# Substitutions in a nanobody against an antitoxin

The target is an antitoxin from unclassified Candidatus Gastranaerophilales.

Target sequence: MKTRFYYQIDYIDENGFANYIDTFCENKLKKAKKHWKILSLAQACISRDTYFVLDMYSYQEDETGLAIDDTDEWIKQILPERK

Starting nanobody, numbered sequentially along the chain: DVQLVESGGGLVQPGGSLRLSCAYSGSISRNDPMDWYRQAPGKERELVAGISSRGTNYADSTNYADSVKGRFTISRDSAKNTVYLQMNSLKPEDTAVYYCNANRYFLGRLIDYWGQGTQVTVSS

All structures and binding outcomes here were computed, and none was tested by experiment.

## Step 1: Arg54Tyr and Leu107Asp

In the nanobody's CDR2, Arg54 formed salt bridges with target Asp10 and Asp55, touched Ala18 and hydrogen-bonded to Tyr57. Leu107, in CDR3, rested against target Tyr6 and Tyr59.

The variant was predicted to bind far worse and could not be placed reliably on the target. Losing a charge partner for the aspartates and putting a carboxylate against aromatic rings could each have been costly. The starting design remained the parent.

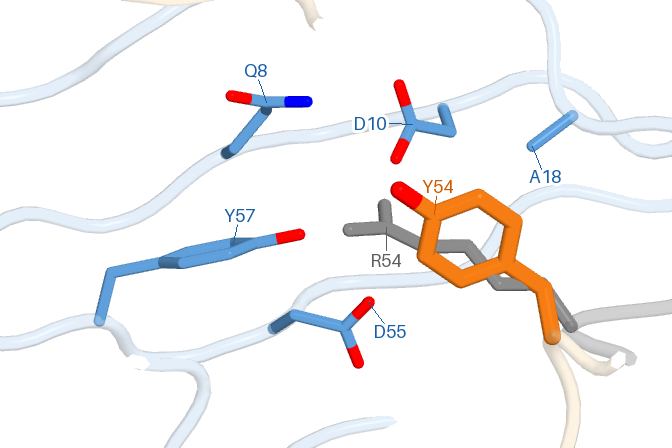
Arg54Tyr laid onto the parent's pose near target Asp10, Asp55 and Tyr57, with the old side chain gray, the new one orange and target residues blue. Dashes in these pictures mark polar contacts in a single prediction; some don't hold up in repeat predictions, and the text doesn't count them.

## Step 2: Tyr105Phe

Tyr105, in CDR3, lay against target Tyr20 and made a backbone hydrogen bond to Tyr6.

Removing its hydroxyl was predicted to be harmless. Phenylalanine kept both interactions, suggesting that the ring and backbone did the work. With no gain, the parent was retained.

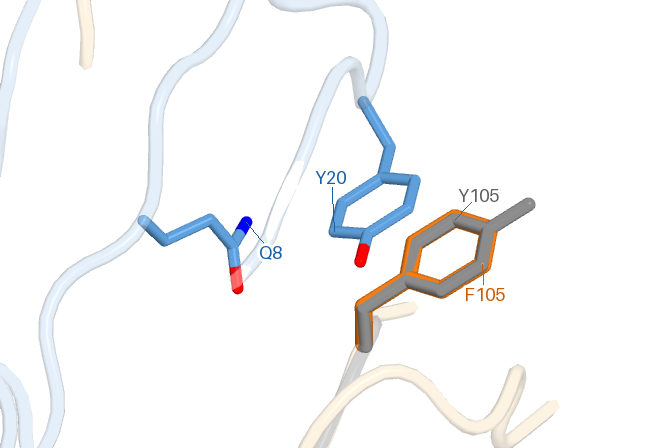
Tyr105Phe beside target Gln8 and Tyr20.

## Step 3: Gly55Asn and Arg109Tyr

Gly55, in CDR2, grazed target Ile12, Gly16 and Tyr51, while Arg109, in CDR3, formed a salt bridge with target Asp69.

This pair ranked far lower and was discarded. No dependable model of the complex emerged. Asparagine may have crowded the glycine's position, and tyrosine could not replace the ion pair, but these effects were not separated.

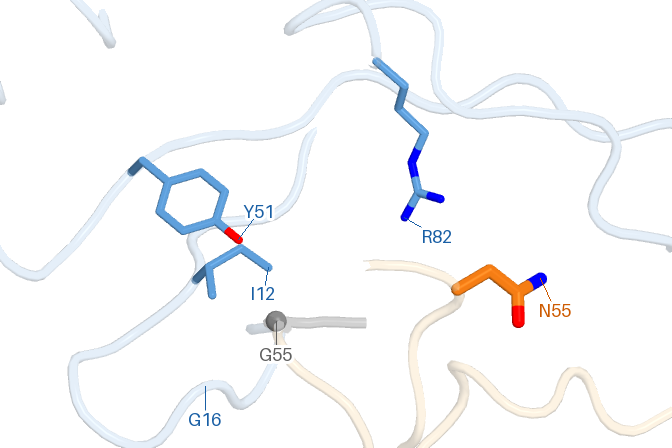
Gly55Asn superimposed on the parent's pose near target Ile12, Gly16 and Tyr51.

## Step 4: Ser29Asn and Ser52Gln

Ser29, in CDR1, had no consistent contact with the target. Ser52, in CDR2, touched target Phe17.

The variant was predicted to bind better and became the parent. Asn29 only brushed target Asp72, whereas Gln52 lay against target Phe17 and Ala18 and hydrogen-bonded to the Ala18 backbone. Nanobody Arg54 traded its bonds to target Asp10 and Tyr57 for contacts with Val53 and Gln77, and nanobody Tyr58 also bonded to Gln77. Glutamine's longer reach may have helped, although neither substitution was tested alone.

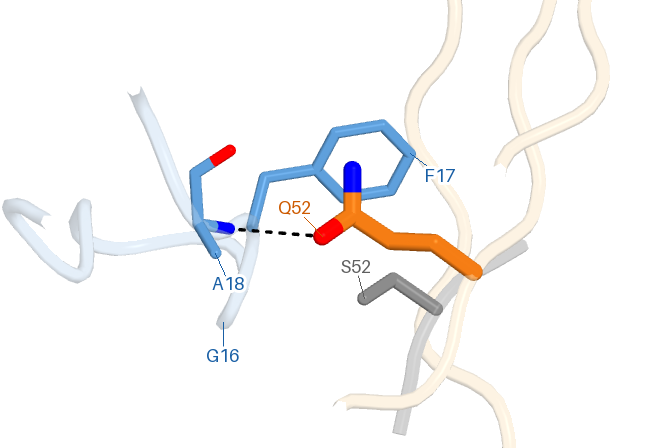
Ser52Gln beside target Gly16, Phe17 and Ala18.

## Step 5: Pro33Arg and Arg104His

Pro33, in CDR1, made no lasting target contact. Arg104, in CDR3, formed salt bridges with target Asp70 and Asp72.

Together the substitutions ranked higher, and both were carried forward. Arg33 reached target Phe17, His104 hydrogen-bonded to target Asp72, and nanobody Asn31 gained a hydrogen bond to target Tyr57. Arginine can lie favorably against an aromatic ring, which perhaps offset the lost salt bridges, but the credit could not be divided.

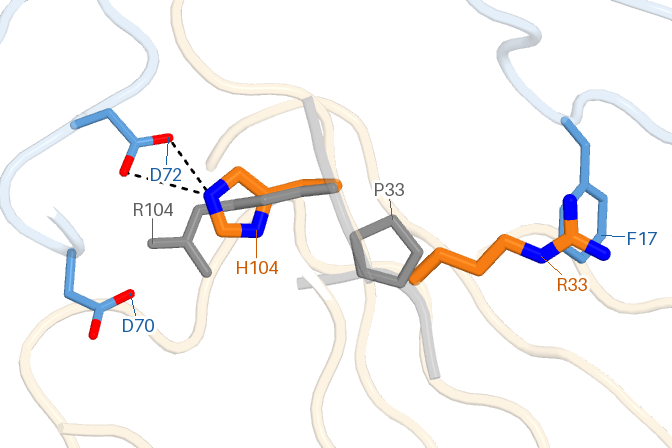
Pro33Arg and Arg104His with target Phe17, Asp70 and Asp72.

## Step 6: Gln52Tyr

Nanobody Gln52 now touched target Phe17 and hydrogen-bonded to the backbone of Ala18.

Tyrosine was predicted to be helpful, and this variant became the parent. Tyr52 gave up the hydrogen bond but covered both Phe17 and Ala18, suggesting that a broad ring suited this nonpolar patch. Gains in CDR1 may also have contributed: Asn29 met target Glu73, and Arg30 formed a salt bridge with target Asp72.

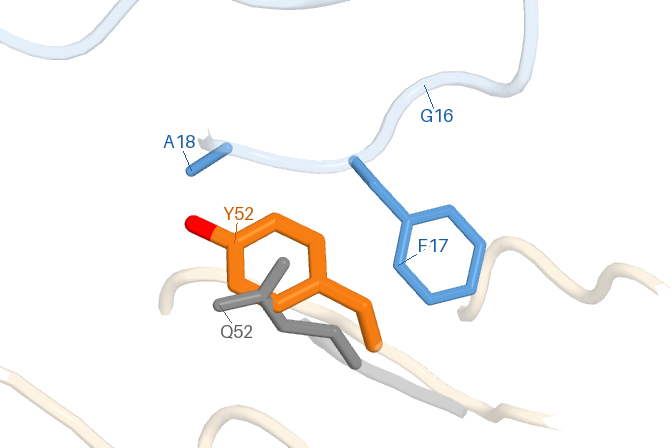
Gln52Tyr next to target Gly16, Phe17 and Ala18.

## Step 7: Arg54Glu

Nanobody Arg54 lay against target Val53, paired with Asp55 and hydrogen-bonded to Gln77.

The charge reversal was predicted to bind worse and was dropped. Glu54 made no persistent contact, and nanobody Tyr58 lost its own bond to Gln77. A carboxylate was probably a poor neighbor for target Asp55.

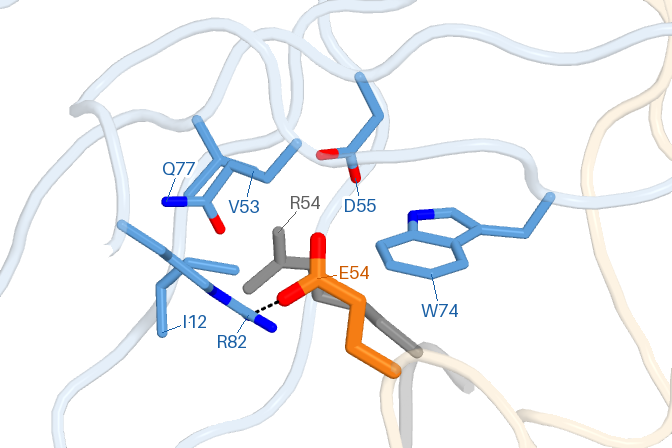
Arg54Glu near target Val53, Asp55 and Gln77.

## Step 8: Phe106Trp

Phe106, in CDR3, nestled among target Tyr6, Tyr59, Ile68, Asp69 and Asp72.

The larger ring ranked far lower, so the parent stood. Trp106 kept the contacts with the target's loop and added Ala67, but lost both tyrosines. Nanobody Tyr105 also lost its backbone bond to target Tyr6. The indole apparently could not settle where the phenyl ring had fitted.

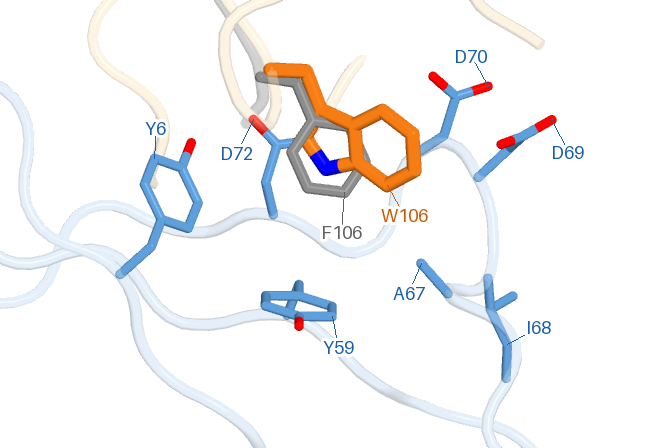
Phe106Trp among target Tyr6, Tyr59, Ala67, Ile68, Asp69 and Asp72.

## Step 9: Arg54Gly and His104Arg

Nanobody Arg54 engaged target Val53, Asp55 and Gln77, and nanobody His104 hydrogen-bonded to target Asp72.

The combination was predicted to be very harmful and was rejected. Arg104 recovered its salt bridges to target Asp70 and Asp72, but Gly54 held no contact, and nanobody Tyr58 lost target Trp74 and Gln77. In light of step 7, removing Arg54 was a likely cause, though the return to Arg104 may have added to the loss.

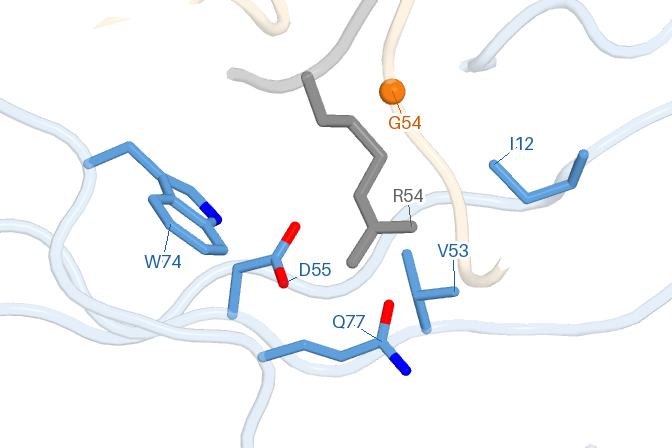
Arg54Gly near target Val53, Asp55, Trp74 and Gln77.

## Step 10: Ile51Met and Tyr105Phe

Ile51, in CDR2, only skimmed target Phe17. Nanobody Tyr105 still touched target Tyr20 and made its backbone bond to Tyr6.

This variant ranked lower and was set aside. Both new residues kept the old contacts, while CDR1's contacts shifted and nanobody Arg54 lost target Val53. Because Tyr105Phe had been neutral in an earlier parent, Met51 was the likelier cause, perhaps acting indirectly through the shape of CDR2.

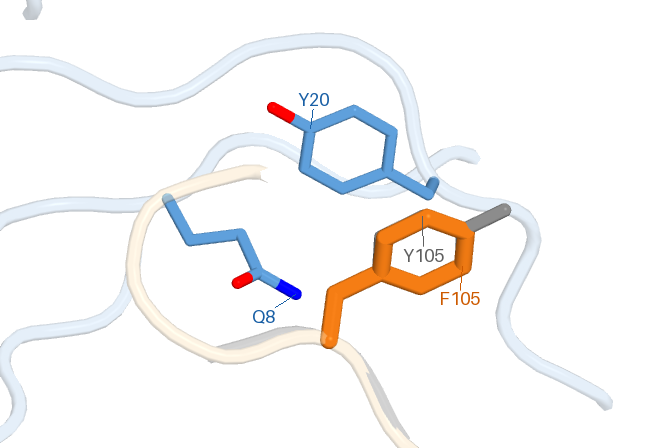
Tyr105Phe with target Gln8 and Tyr20.

## Step 11: Arg30Lys and Phe106Tyr

Arg30, in CDR1, lay against target Tyr57 and formed a salt bridge with Asp72. Nanobody Phe106 sat between target Tyr6, Tyr59 and the Ile68 loop.

Although both substitutions were conservative, the variant was predicted to bind far worse and was not kept. Its placement on the target was uncertain. Lysine lacks arginine's flat guanidinium group, and an added hydroxyl might not fit at position 106, so either could have been responsible.

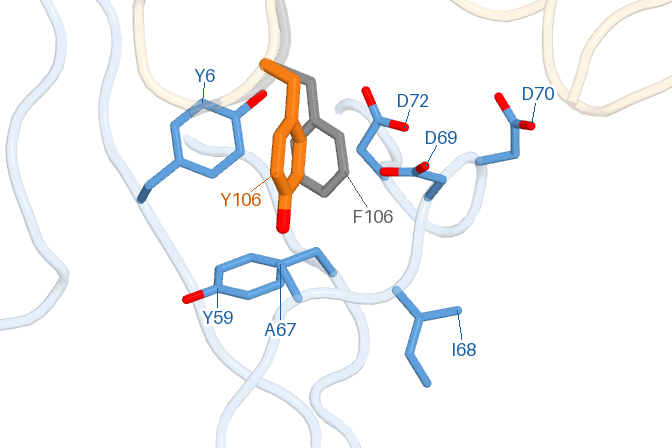
Phe106Tyr overlaid on the parent's pose near target Tyr6, Tyr59 and Ile68.

## Step 12: Tyr52Arg and Tyr58Val

In CDR2, Tyr52 covered target Phe17 and Ala18. Tyr58 rested against target Trp74 and Arg82 and hydrogen-bonded to Gln77 and Arg82.

Replacing both rings was predicted to be harmful, and the parent was kept. Arg52 retained only Phe17, and Val58 scarcely reached Arg82. The loss plausibly reflected reduced packing together with valine's lack of a hydrogen-bonding side chain.

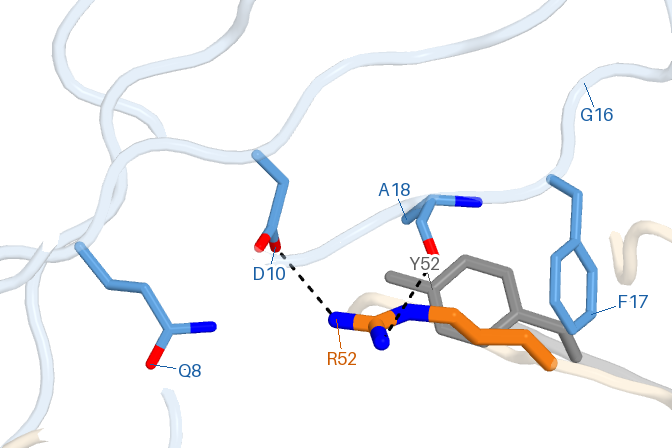
Tyr52Arg beside target Gly16, Phe17 and Ala18.

## Step 13: Arg30Ser

This substitution shortened nanobody Arg30, which spanned target Tyr57 and Asp72.

It ranked lower and was not adopted. Ser30 had no stable contact, probably being too short for either partner, and it offered no charge to Asp72. Neighboring Asn31 picked up target Tyr57 and Trp74, evidently without making up the difference.

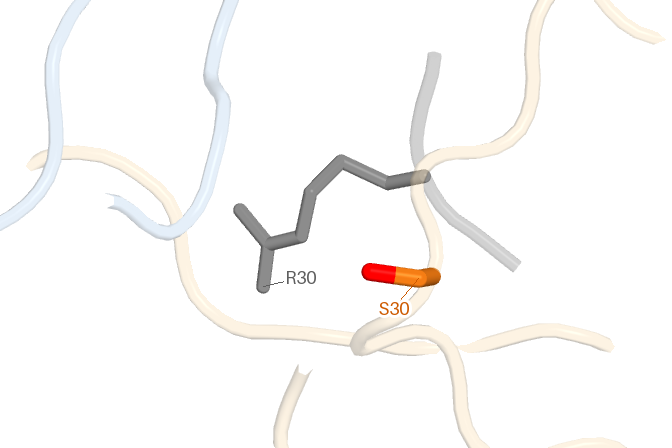
Arg30Ser with the old nanobody laid onto the new pose and no target residue close enough to be drawn.

## Step 14: Tyr105Asn and Leu107Ile

In CDR3, Tyr105 contacted target Tyr20 and, through a backbone bond, Tyr6. Leu107 leaned on target Tyr6 and Tyr59.

The pair was predicted to bind much worse, leaving the parent in place. Asn105 still touched Tyr20 but lost the backbone bond, while Ile107 kept both partners. These modest differences did not fully explain the drop. The missing ring or isoleucine's different branching may have spoiled the fit.

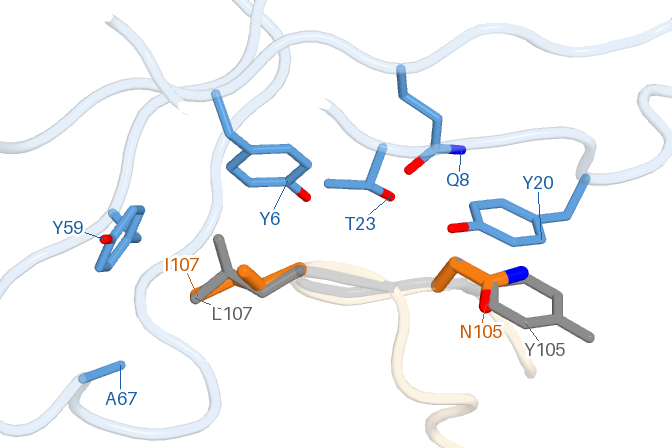
Tyr105Asn and Leu107Ile near target Tyr6, Tyr20 and Tyr59.

## Step 15: Ile51Leu and Phe106Ile

Nanobody Ile51 lightly touched target Phe17, whereas nanobody Phe106 was surrounded by target Tyr6, Tyr59 and the Ile68 loop.

The variant ranked far lower and was abandoned. It yielded no trustworthy binding geometry. A specific need for phenylalanine's shape would fit every variant at position 106, although Leu51 could also have contributed.

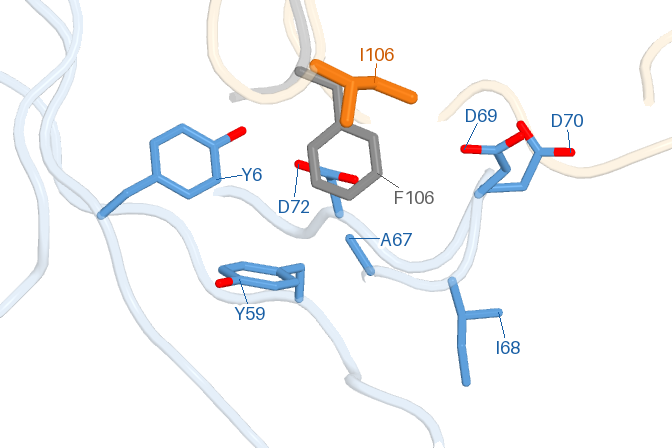
Phe106Ile with target Tyr6, Tyr59, Ile68, Asp69 and Asp72.

## Step 16: Arg33Tyr

Arg33, in CDR1, lay against target Phe17.

Tyrosine here was predicted to be very harmful and was not carried forward. Yet Tyr33 kept Phe17, added target Ala18 and hydrogen-bonded to its backbone, so its own contacts did not explain the result. Elsewhere, nanobody Asn29 lost target Glu73 and nanobody Asn63 lost target Asn15. Removing a positive charge may also have mattered against this acidic target.

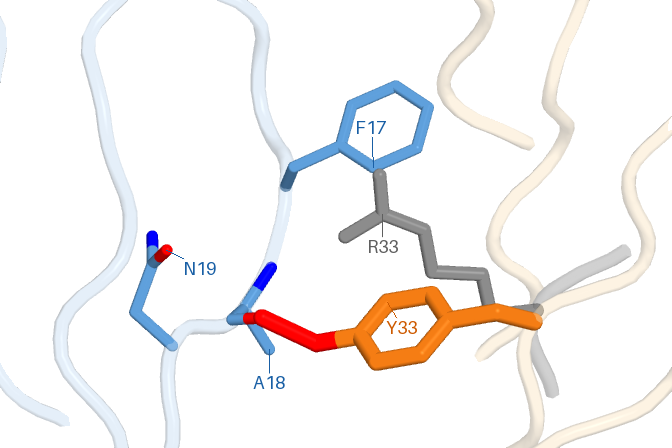
Arg33Tyr beside target Phe17, Ala18 and Asn19.

## The final design

The best design came from step 6 and carried Ser29Asn, Pro33Arg, Ser52Tyr and Arg104His. It was predicted to bind far better than the starting nanobody, and its interface was modelled with confidence.

Final sequence: DVQLVESGGGLVQPGGSLRLSCAYSGSINRNDRMDWYRQAPGKERELVAGIYSRGTNYADSTNYADSVKGRFTISRDSAKNTVYLQMNSLKPEDTAVYYCNANHYFLGRLIDYWGQGTQVTVSS

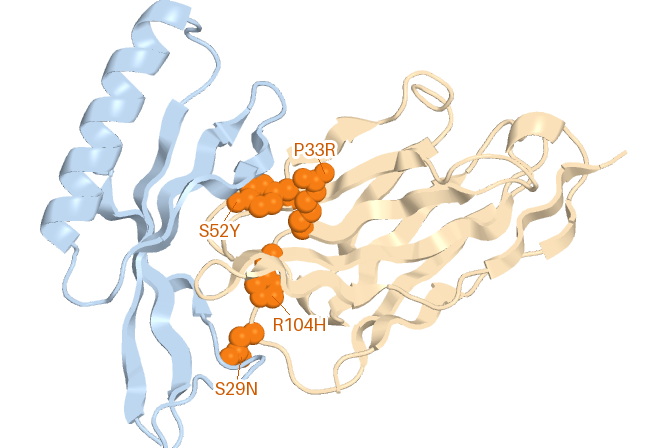
The final complex, with the target pale blue, the nanobody pale orange and the side chains that differ from the start shown as orange spheres.

## What the predictions favor

In CDR3, the predictions favored Phe106 and Leu107 against target Tyr6 and Tyr59, with an aromatic ring at position 105 beside target Tyr20. Every variant that replaced Phe106 or Leu107 ranked far lower, though only Phe106Trp was tested alone.

Target Phe17 and Ala18 were best served by nanobody Tyr52, with Arg33 also against Phe17. Nanobody Tyr58 supplied a ring and hydrogen bonds around target Trp74, Gln77 and Arg82. The target's acidic residues favored long, positive side chains in particular places: Arg54 for Asp55 and Arg30 for Asp72. At position 104, a hydrogen-bonding histidine sufficed.

The predictions argued against removing or reversing those charges, enlarging Phe106, placing tyrosine at position 33 and, less certainly, altering Ile51. Added contacts alone did not guarantee a higher rank.